# Designing a Minibinder Against a Beta-Flower Protein

The target is a 5-fold beta-flower protein from Clostridium thermarum. The binder is a 65-residue minibinder. Structures and binding effects here are all computed, not measured, and they may be wrong.

Target sequence: MEQIYDGNERKCGYMKNNIIYDKHGRKKGFIHDNVIFDKHCNPIAYVEDNMLFDMHGCPLGFIHGWEIYDMEGKRVGKVNSSWAGLLAAAGLIYLLGGFGGYGYRYGYGYGYGYGYGYNPFFGGYFW

Starting binder sequence: PPPPPPPPAARRLLQALYHMLMAFENKSDSELVEELEELIEEYEDNNHDPAIYERIKKVLRKLIQ

Folding the sequences together gives this model.
Amino acid sequence: MEQIYDGNERKCGYMKNNIIYDKHGRKKGFIHDNVIFDKHCNPIAYVEDNMLFDMHGCPLGFIHGWEIYDMEGKRVGKVNSSWAGLLAAAGLIYLLGGFGGYGYRYGYGYGYGYGYGYNPFFGGYFW
Amino acid sequence: PPPPPPPPAARRLLQALYHMLMAFENKSDSELVEELEELIEEYEDNNHDPAIYERIKKVLRKLIQ
């Protein structure tokens, strides 16, 4: 089991057997081969060369050591011991809206991440 | 030398799907595994059509529960 911490070093979930859980033990997704999936098996993000991308190829953030940063260089999460745990942390934090300001889960309101999570080429989210 | 550019999202997904298929072989319902293999091949052959991925997703949910 890998404990997941947010940018304030508070526990926000965990990974067990490559499955992502929130702090209440609810399954949020899973990890396979550097791709992060939600609980419905939608791919939501992937990692290449320690860089995190959404499935439209837009950068979300990056990994340095056991820590995860947004594209402005703010730490948004950390783990203690494993690469799979890092990916799980990135996935959980993305689902909680921790990258790029207003966040994925708070898609309500003005100022919501206009460039991230939306692909104007397809008129919406690609997956 | 500079780091290589990130691969397209669909290529990374395809690699992960084939790796999952290998992990399921001989460990899961053979009809589902065969269906998944056929769908992944169709996805690859049809320029990563999202409609085919919707079908992949349904089979994956049965295999990973």
């Amino acid at each position: 089991m890998e404990q997941i911490y947010d940018g304030n070093e508070r526990k926000c979930g965990y990974m067990k057997n490559n499955i992502i859980y929130d702090k209440h033990g609810r399954k949020k997704g899973f990890i396979h081969d550097n791709v992060i999936f939600d609980k419905h098996c939608n791919p939501i993000a992937y990692v290449e060369d320690n860089m995190l991308f959404d499935m439209h190829g837009c950068p979300l953030g990056f990994i340095h050591g056991w820590e995860i940063y947004d594209m402005e260089g703010k730490r948004v999460g950390k783990v203690n011991s494993s690469w799979a745990g890092l990916l799980a942390a990135a996935g959980l934090i993305y689902l909680l809206g921790g990258f790029g300001g207003y966040g994925y889960r708070y898609g309500y309101g003005y100022g919501y991440g206009y460039g991230y999570g939306y692909n104007p080429f397809f008129g919406g989210y690609f997956w | 030398p500079p780091p290589p550019p990130p691969p397209p999202a669909a290529r990374r997904l395809l690699q992960a799907l084939y790796h999952m298929l290998m992990a399921f072989e001989n460990k899961s319902d053979s009809e589902l595994v065969e269906e998944l293999e056929e769908l992944i091949e169709e996805y690859e052959d049809n320029n990563h059509d999202p409609a085919i991925y919707e079908r992949i997703k349904k089979v994956l949910r049965k295999l990973i529960q």

The binder begins with a proline-rich loop that leads into helix 1. Helices 1 and 3 face the target; helix 2 makes no listed contact. On helix 1, binder Ala9 sits against target Tyr46 and Met55, Arg12 forms a salt bridge with target Glu48, Leu13 rests on Phe37 and Pro43, Ala16 on Val35, and Met20 on His32 and Phe37. On helix 3, binder Tyr53 and Lys57 meet the target loop around Cys41, Asn42 and Pro43, Leu60 touches Cys41, Arg61 hydrogen-bonds to the backbone of His40, and Ile64 covers Phe30. The target surface is therefore mixed: greasy patches beside polar and charged groups.

Each mutation below is made on the best design so far. Try to guess each answer before reading on.

1. What happens when Leu17, on binder helix 1, becomes phenylalanine (Leu17Phe)? The mutation is predicted to impair binding, and the best design so far stays as it was. Leu17 has no steady contact with the target, and with Phe17 the model cannot settle on a reliable placement of the binder. The bulkier aromatic ring may simply be hard to accommodate here.

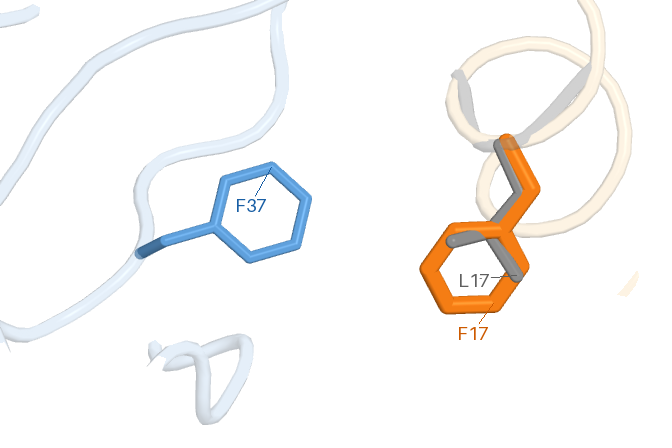
Leu17Phe laid onto the earlier design's pose, with the old side chain gray, the new one orange and target residue Phe37 blue. Only one of the repeated predictions is pictured each time, with dashes for its possible hydrogen bonds; the description keeps to bonds found in a majority of the models.

2. How does a lysine fare in place of Ile64, on binder helix 3 (Ile64Lys)? Predicted affinity falls, so isoleucine is kept. Ile64 covers target Phe30, a greasy contact. Lys64 yields no dependable pose, probably because a charged side chain is a poor partner for that aromatic surface.

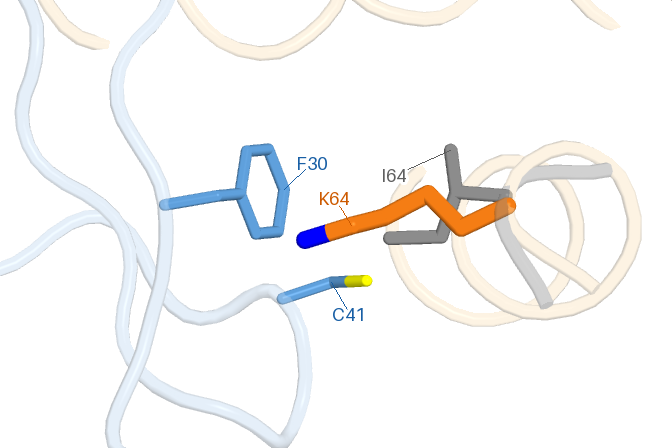
Ile64Lys laid onto the earlier design's pose, with target residues Phe30 and Cys41.

3. Can Leu13, on binder helix 1, be exchanged for phenylalanine (Leu13Phe)? This design is predicted to bind less well than the best so far, and it is set aside. Leu13 lies against target Phe37 and Pro43; with Phe13, the predicted complex is too uncertain to assign contacts. A likely reason is size, since the ring needs more room than leucine does.

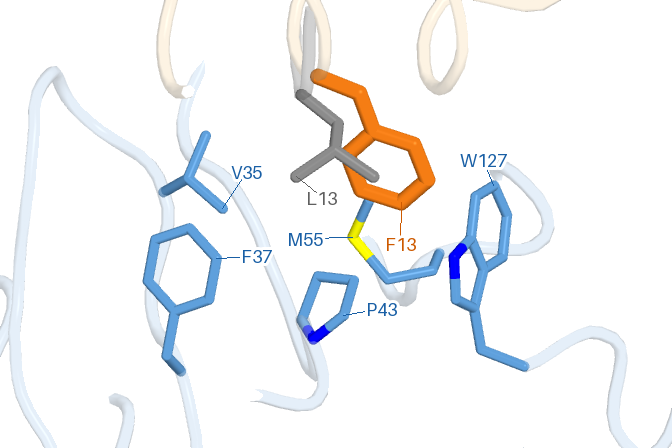
Leu13Phe laid onto the earlier design's pose, with target residues Val35, Phe37, Pro43, Met55 and Trp127.

4. What if the charge at position 57, on binder helix 3, is reversed (Lys57Glu)? The change is predicted to impair binding and is not carried forward. Lys57 packs against target Cys41 and Asn42 and hydrogen-bonds to Asn42. No trustworthy arrangement emerges for Glu57, whose shorter, oppositely charged side chain may be unable to replace those contacts.

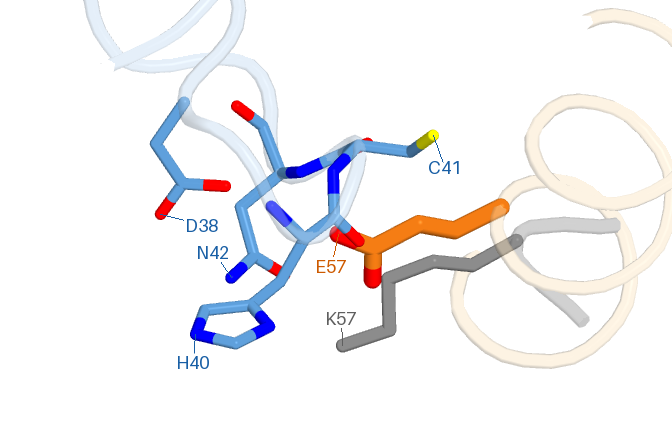
Lys57Glu laid onto the earlier design's pose, with target residues Asp38, His40, Cys41 and Asn42.

5. What does serine do in place of His19, on binder helix 1 (His19Ser)? It is predicted to improve binding, and the design with Ser19 becomes the best so far. His19 only grazes target His32 and Asp33, whereas Ser19 hydrogen-bonds to His32 and packs against Asp33. Elsewhere, binder Arg11 gains a salt bridge with target Glu48, and the backbone of binder Met20 gains a hydrogen bond to His32. A small polar side chain plausibly suits this polar corner.

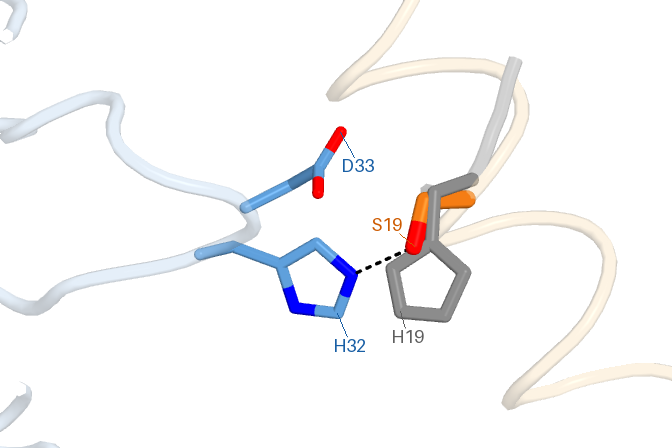
His19Ser beside target residues His32 and Asp33.

6. Does Leu13Phe behave differently on helix 1 now that Ser19 is in place? Predicted affinity falls by a large margin, and Leu13 remains. As in the starting design, Leu13 touches target Phe37 and Pro43, and the phenylalanine again leaves the model without a clear binding pose. The size explanation still fits, though it remains an inference.

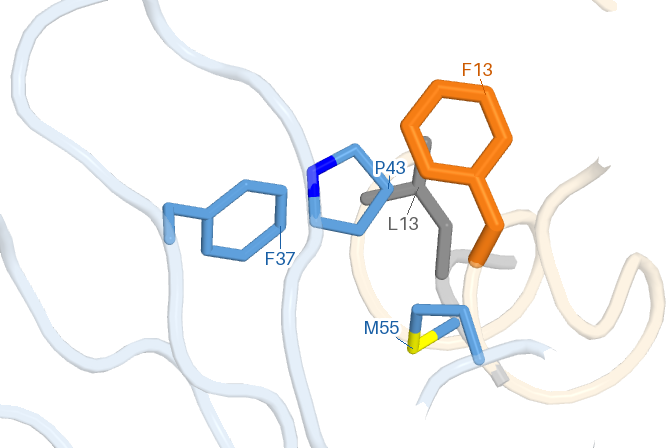
Leu13Phe in the design carrying Ser19, with target residues Phe37, Pro43 and Met55.

7. What follows from placing a glutamate at position 6, in the binder's leading loop (Pro6Glu)? The mutation is predicted to improve binding, and Glu6 is carried forward. Yet neither Pro6 nor Glu6 has a steady target contact in this comparison, and binder Arg11 loses its salt bridge with target Glu48. The contacts do not explain the gain.

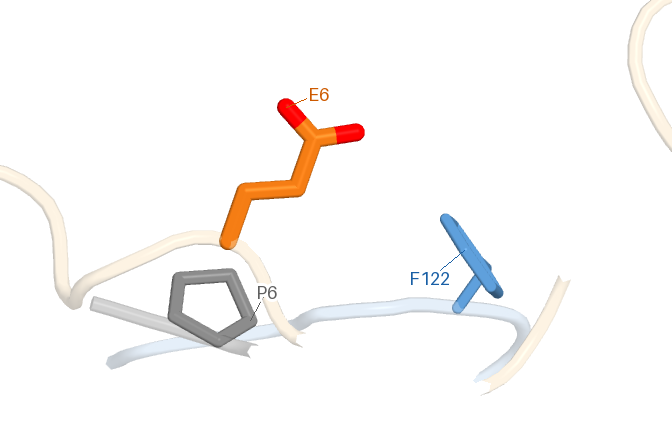
Pro6Glu, with the old binder laid onto the new pose and target residue Phe122 shown.

8. Would a smaller greasy residue serve at position 13, on binder helix 1 (Leu13Val)? Binding is predicted to weaken, so the best design so far keeps its leucine. Leu13 reaches both target Phe37 and Pro43, while Val13 holds on to Pro43 alone. Valine is shorter than leucine, which probably accounts for the lost contact with Phe37.

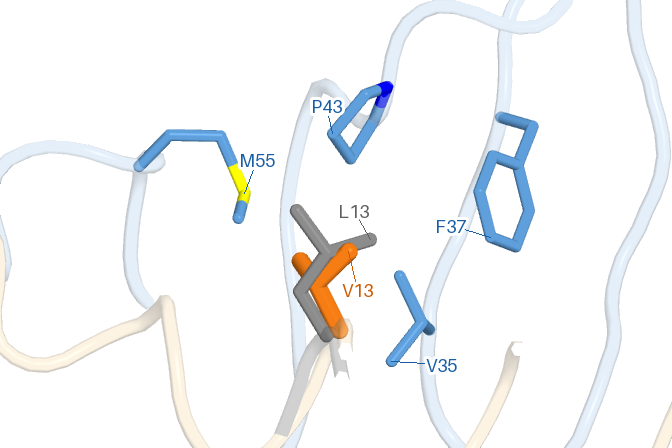
Leu13Val beside target residues Val35, Phe37, Pro43 and Met55.

9. What is the effect of an arginine at position 7, at the start of binder helix 1 (Pro7Arg)? This design is predicted to bind worse, and Pro7 stays. Neither side chain makes a steady contact with the target, and no other contact changes are listed, so the cause is unclear.

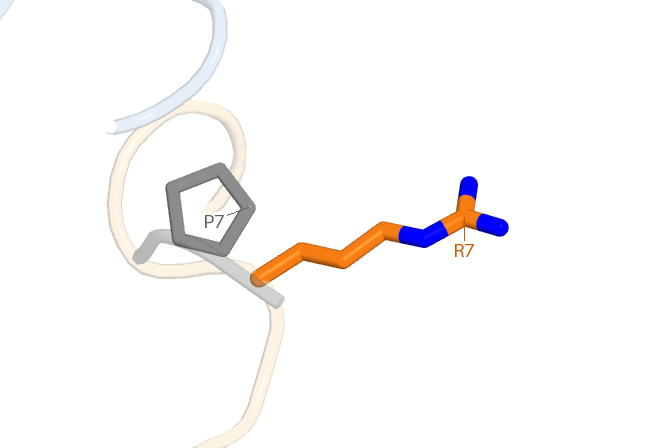
Pro7Arg, with the old binder laid onto the new pose and no target residue close enough to draw.

10. How does helix 1 take a proline at position 9 (Ala9Pro)? Predicted affinity drops sharply, and the mutation is not kept. Ala9 and Pro9 both pack against target Tyr46 and Met55, but the binder's pose shifts. Proline is rigid and often disrupts helices, so the trouble may lie in the backbone more than in the touching surface.

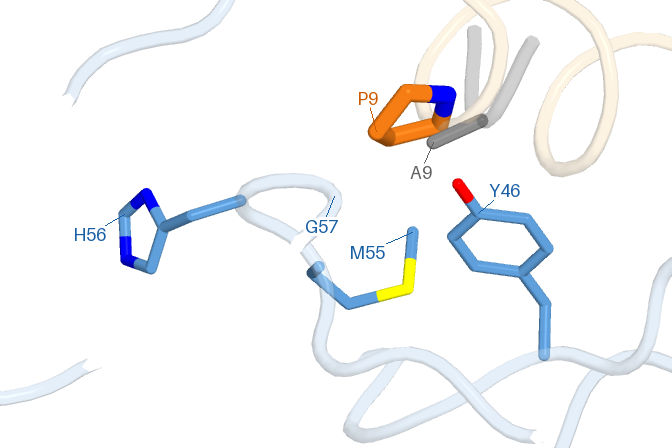
Ala9Pro beside target residues Tyr46, Met55, His56 and Gly57.

11. What if Arg12, on binder helix 1, is replaced by histidine (Arg12His)? The swap is predicted to improve binding, and His12 joins the best design so far. Arg12 packs on target Tyr46 and Glu48 and forms a salt bridge with Glu48. His12 gives up that bridge, but it hydrogen-bonds to target Asn34 and packs on Asn34 and Tyr46; binder Ser19 also loses its packing on Asp33. An aromatic yet polar side chain may match this pair of neighbors.

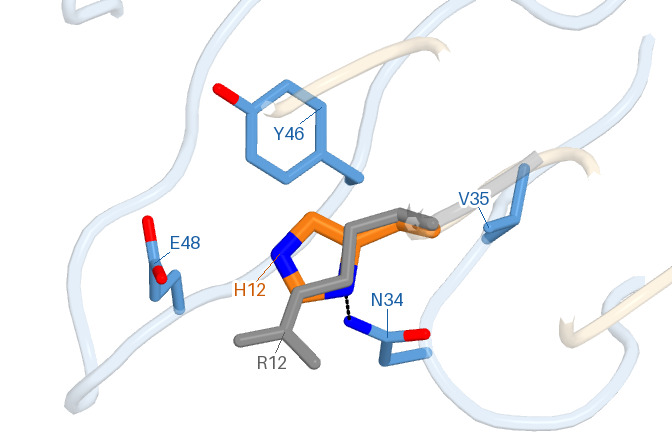
Arg12His beside target residues Asn34, Val35, Tyr46 and Glu48.

12. Does it matter if Asp29, in a binder loop, becomes the slightly longer glutamate (Asp29Glu)? It does in the model: the mutation is predicted to impair binding badly, and Asp29 is retained. Neither residue steadily touches the target. Binder Glu6 loses its packing on target His56, but why a distant, charge-preserving change should do this is not evident.

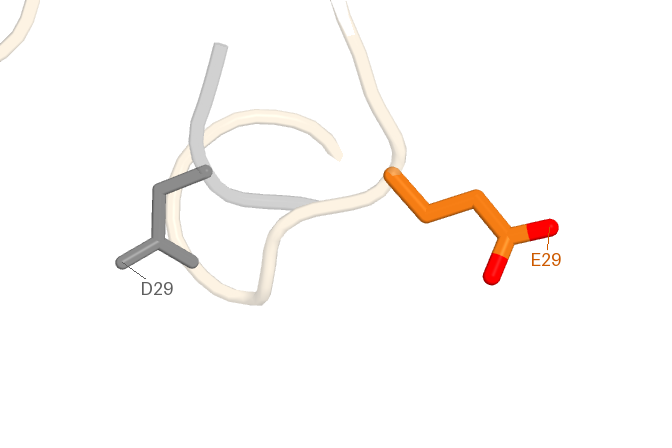
Asp29Glu, with the old binder laid onto the new pose and no target residue close enough to draw.

13. Can serine stand in for Pro3, in the binder's leading loop (Pro3Ser)? Predicted affinity falls heavily, and the proline stays. Pro3 makes only a slight contact with target His56, and Ser3 makes no steady one. Binder Glu6 also loses its packing on His56. Serine is more flexible than proline, so the loop may be held less firmly, though that is a tentative reading.

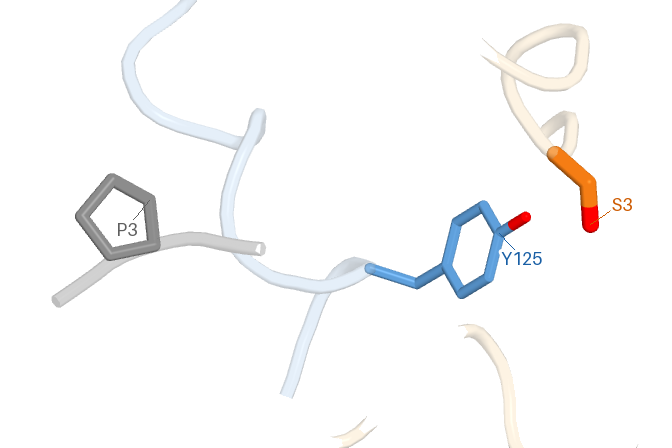
Pro3Ser, with the old binder laid onto the new pose and target residue Tyr125 shown.

14. What does an arginine bring at position 8, near the start of binder helix 1 (Pro8Arg)? It is predicted to improve binding, and this becomes the best design so far. Pro8 has just a glancing contact with target Tyr46; Arg8 packs on Glu48 and forms a salt bridge with it. Binder His12 also gains a hydrogen bond to Glu48, and binder Glu6 now packs on Gly57. The pairing of opposite charges is a likely contributor.

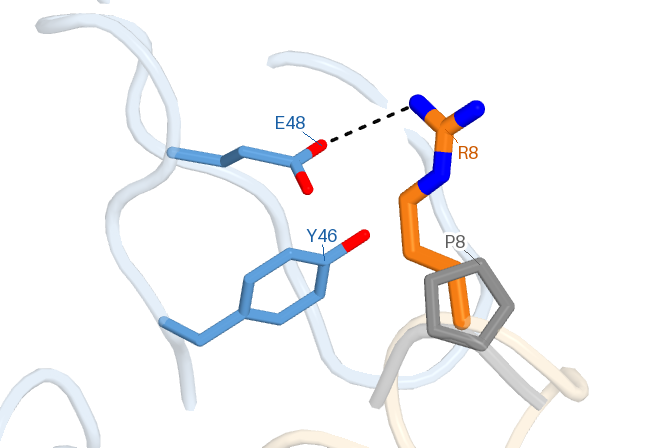
Pro8Arg beside target residues Tyr46 and Glu48.

15. Is there room for an arginine at position 16, on binder helix 1 (Ala16Arg)? Binding is predicted to suffer greatly, and Ala16 is kept. The alanine packs on target Val35, but the arginine leaves the modelled placement unresolved. A long, charged side chain is probably a poor match for a spot where a small, greasy one fits.

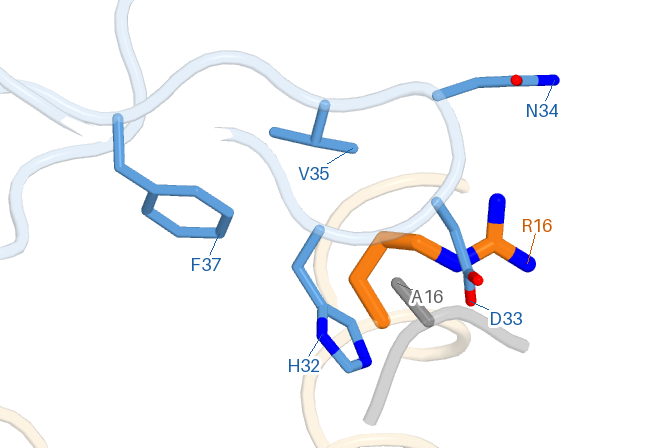
Ala16Arg beside target residues His32, Asp33, Asn34, Val35 and Phe37.

16. What is lost if Arg61, on binder helix 3, is cut back to alanine (Arg61Ala)? Almost nothing, by prediction: affinity is about unchanged, and the best design so far keeps its arginine. The Arg61 side chain hydrogen-bonds to the backbone of target His40, while Ala61 has only a faint contact with Cys41. The missing bond apparently counts for little in the prediction.

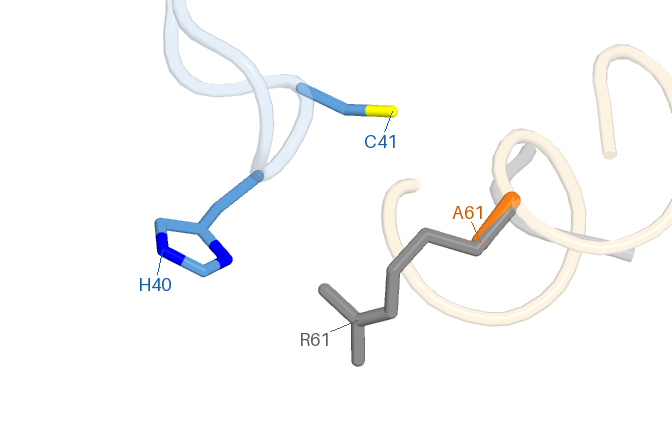
Arg61Ala beside target residues His40 and Cys41.

17. Does Leu13Val, on helix 1, fare otherwise with Arg8 and His12 present? It is again predicted to impair binding, and the leucine stays. Val13 still packs on target Pro43 but not on Phe37. Binder Ala16 picks up a contact with Phe37, while binder Pro5 loses its packing on Met55. Valine's shorter reach remains the simplest explanation.

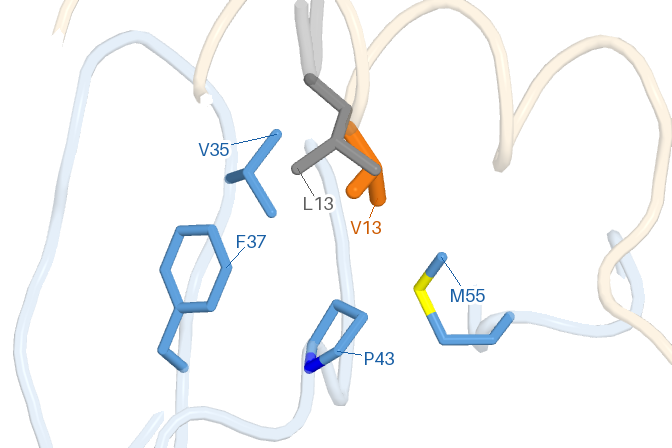
Leu13Val in the design carrying Arg8 and His12, with target residues Val35, Phe37, Pro43 and Met55.

18. Would aspartate do the work of Glu6 in the binder's leading loop (Glu6Asp)? Predicted affinity falls, so Glu6 remains. Glu6 shares a backbone-to-backbone hydrogen bond with target Met55 and packs on His56 and Gly57. Asp6 keeps the packing and hydrogen-bonds to Tyr46 instead. Binder Pro3 gains a contact with Tyr104 and Ala16 one with Phe37, but Pro5 loses Met55. These gains may not repay the weakened hold on Met55.

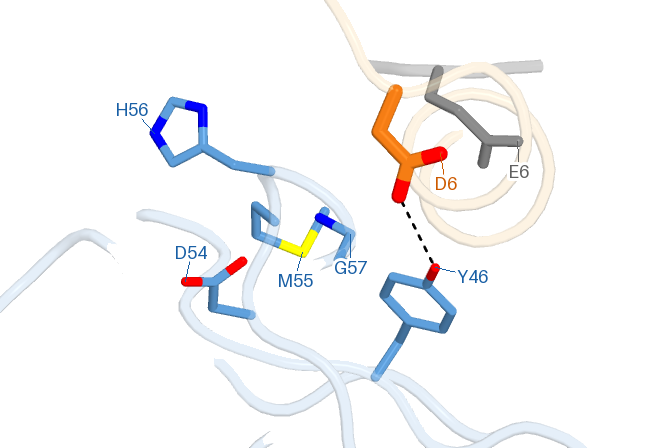
Glu6Asp beside target residues Tyr46, Asp54, Met55, His56 and Gly57.

The overall best is the design that combines Pro6Glu/Pro8Arg/Arg12His/His19Ser. It is predicted to bind far better than the starting design, with a confidently modelled interface.

Final binder sequence: PPPPPEPRAARHLLQALYSMLMAFENKSDSELVEELEELIEEYEDNNHDPAIYERIKKVLRKLIQ

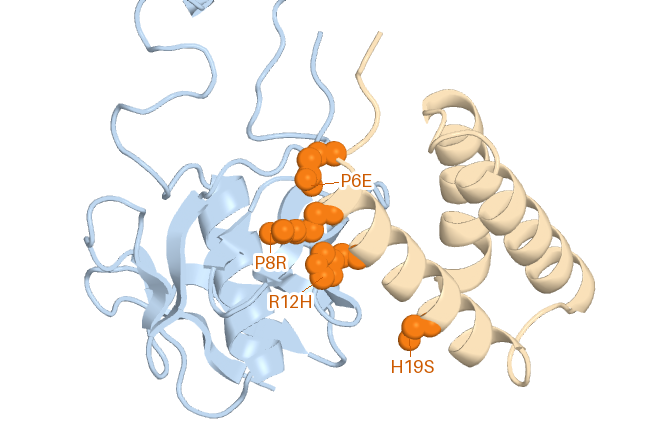
The whole final complex, with the target pale blue, the binder pale orange and the side chains that differ from the start shown as orange spheres.

What does this target want from a binder? The predictions favor a greasy core on helix 1, bordered by polar and charged side chains. Leucine is preferred at position 13, where phenylalanine and valine both do worse. Position 16 favors a small alanine over arginine, and position 9 favors alanine over proline, which shifts the pose.

Around that core, the predictions favor Arg8 near target Glu48, His12 near Asn34, Tyr46 and Glu48, and Ser19 near His32. In the leading loop, Glu6 does better than proline or aspartate, though the contacts do not show why it first helped, and Pro3 does better than serine.

On helix 3, position 64 favors greasy isoleucine against Phe30, and position 57 favors lysine over glutamate beside Cys41 and Asn42. Arg61 seems dispensable. Met20, Tyr53 and Leu60 also touch the target, but they are never varied, so their importance is untested.

What is best avoided is a charged side chain over the greasy patches, extra bulk at position 13 or 17, and proline at position 9. Residues away from the interface deserve care too: changes at positions 7 and 29 are predicted to hurt without any contact that explains it.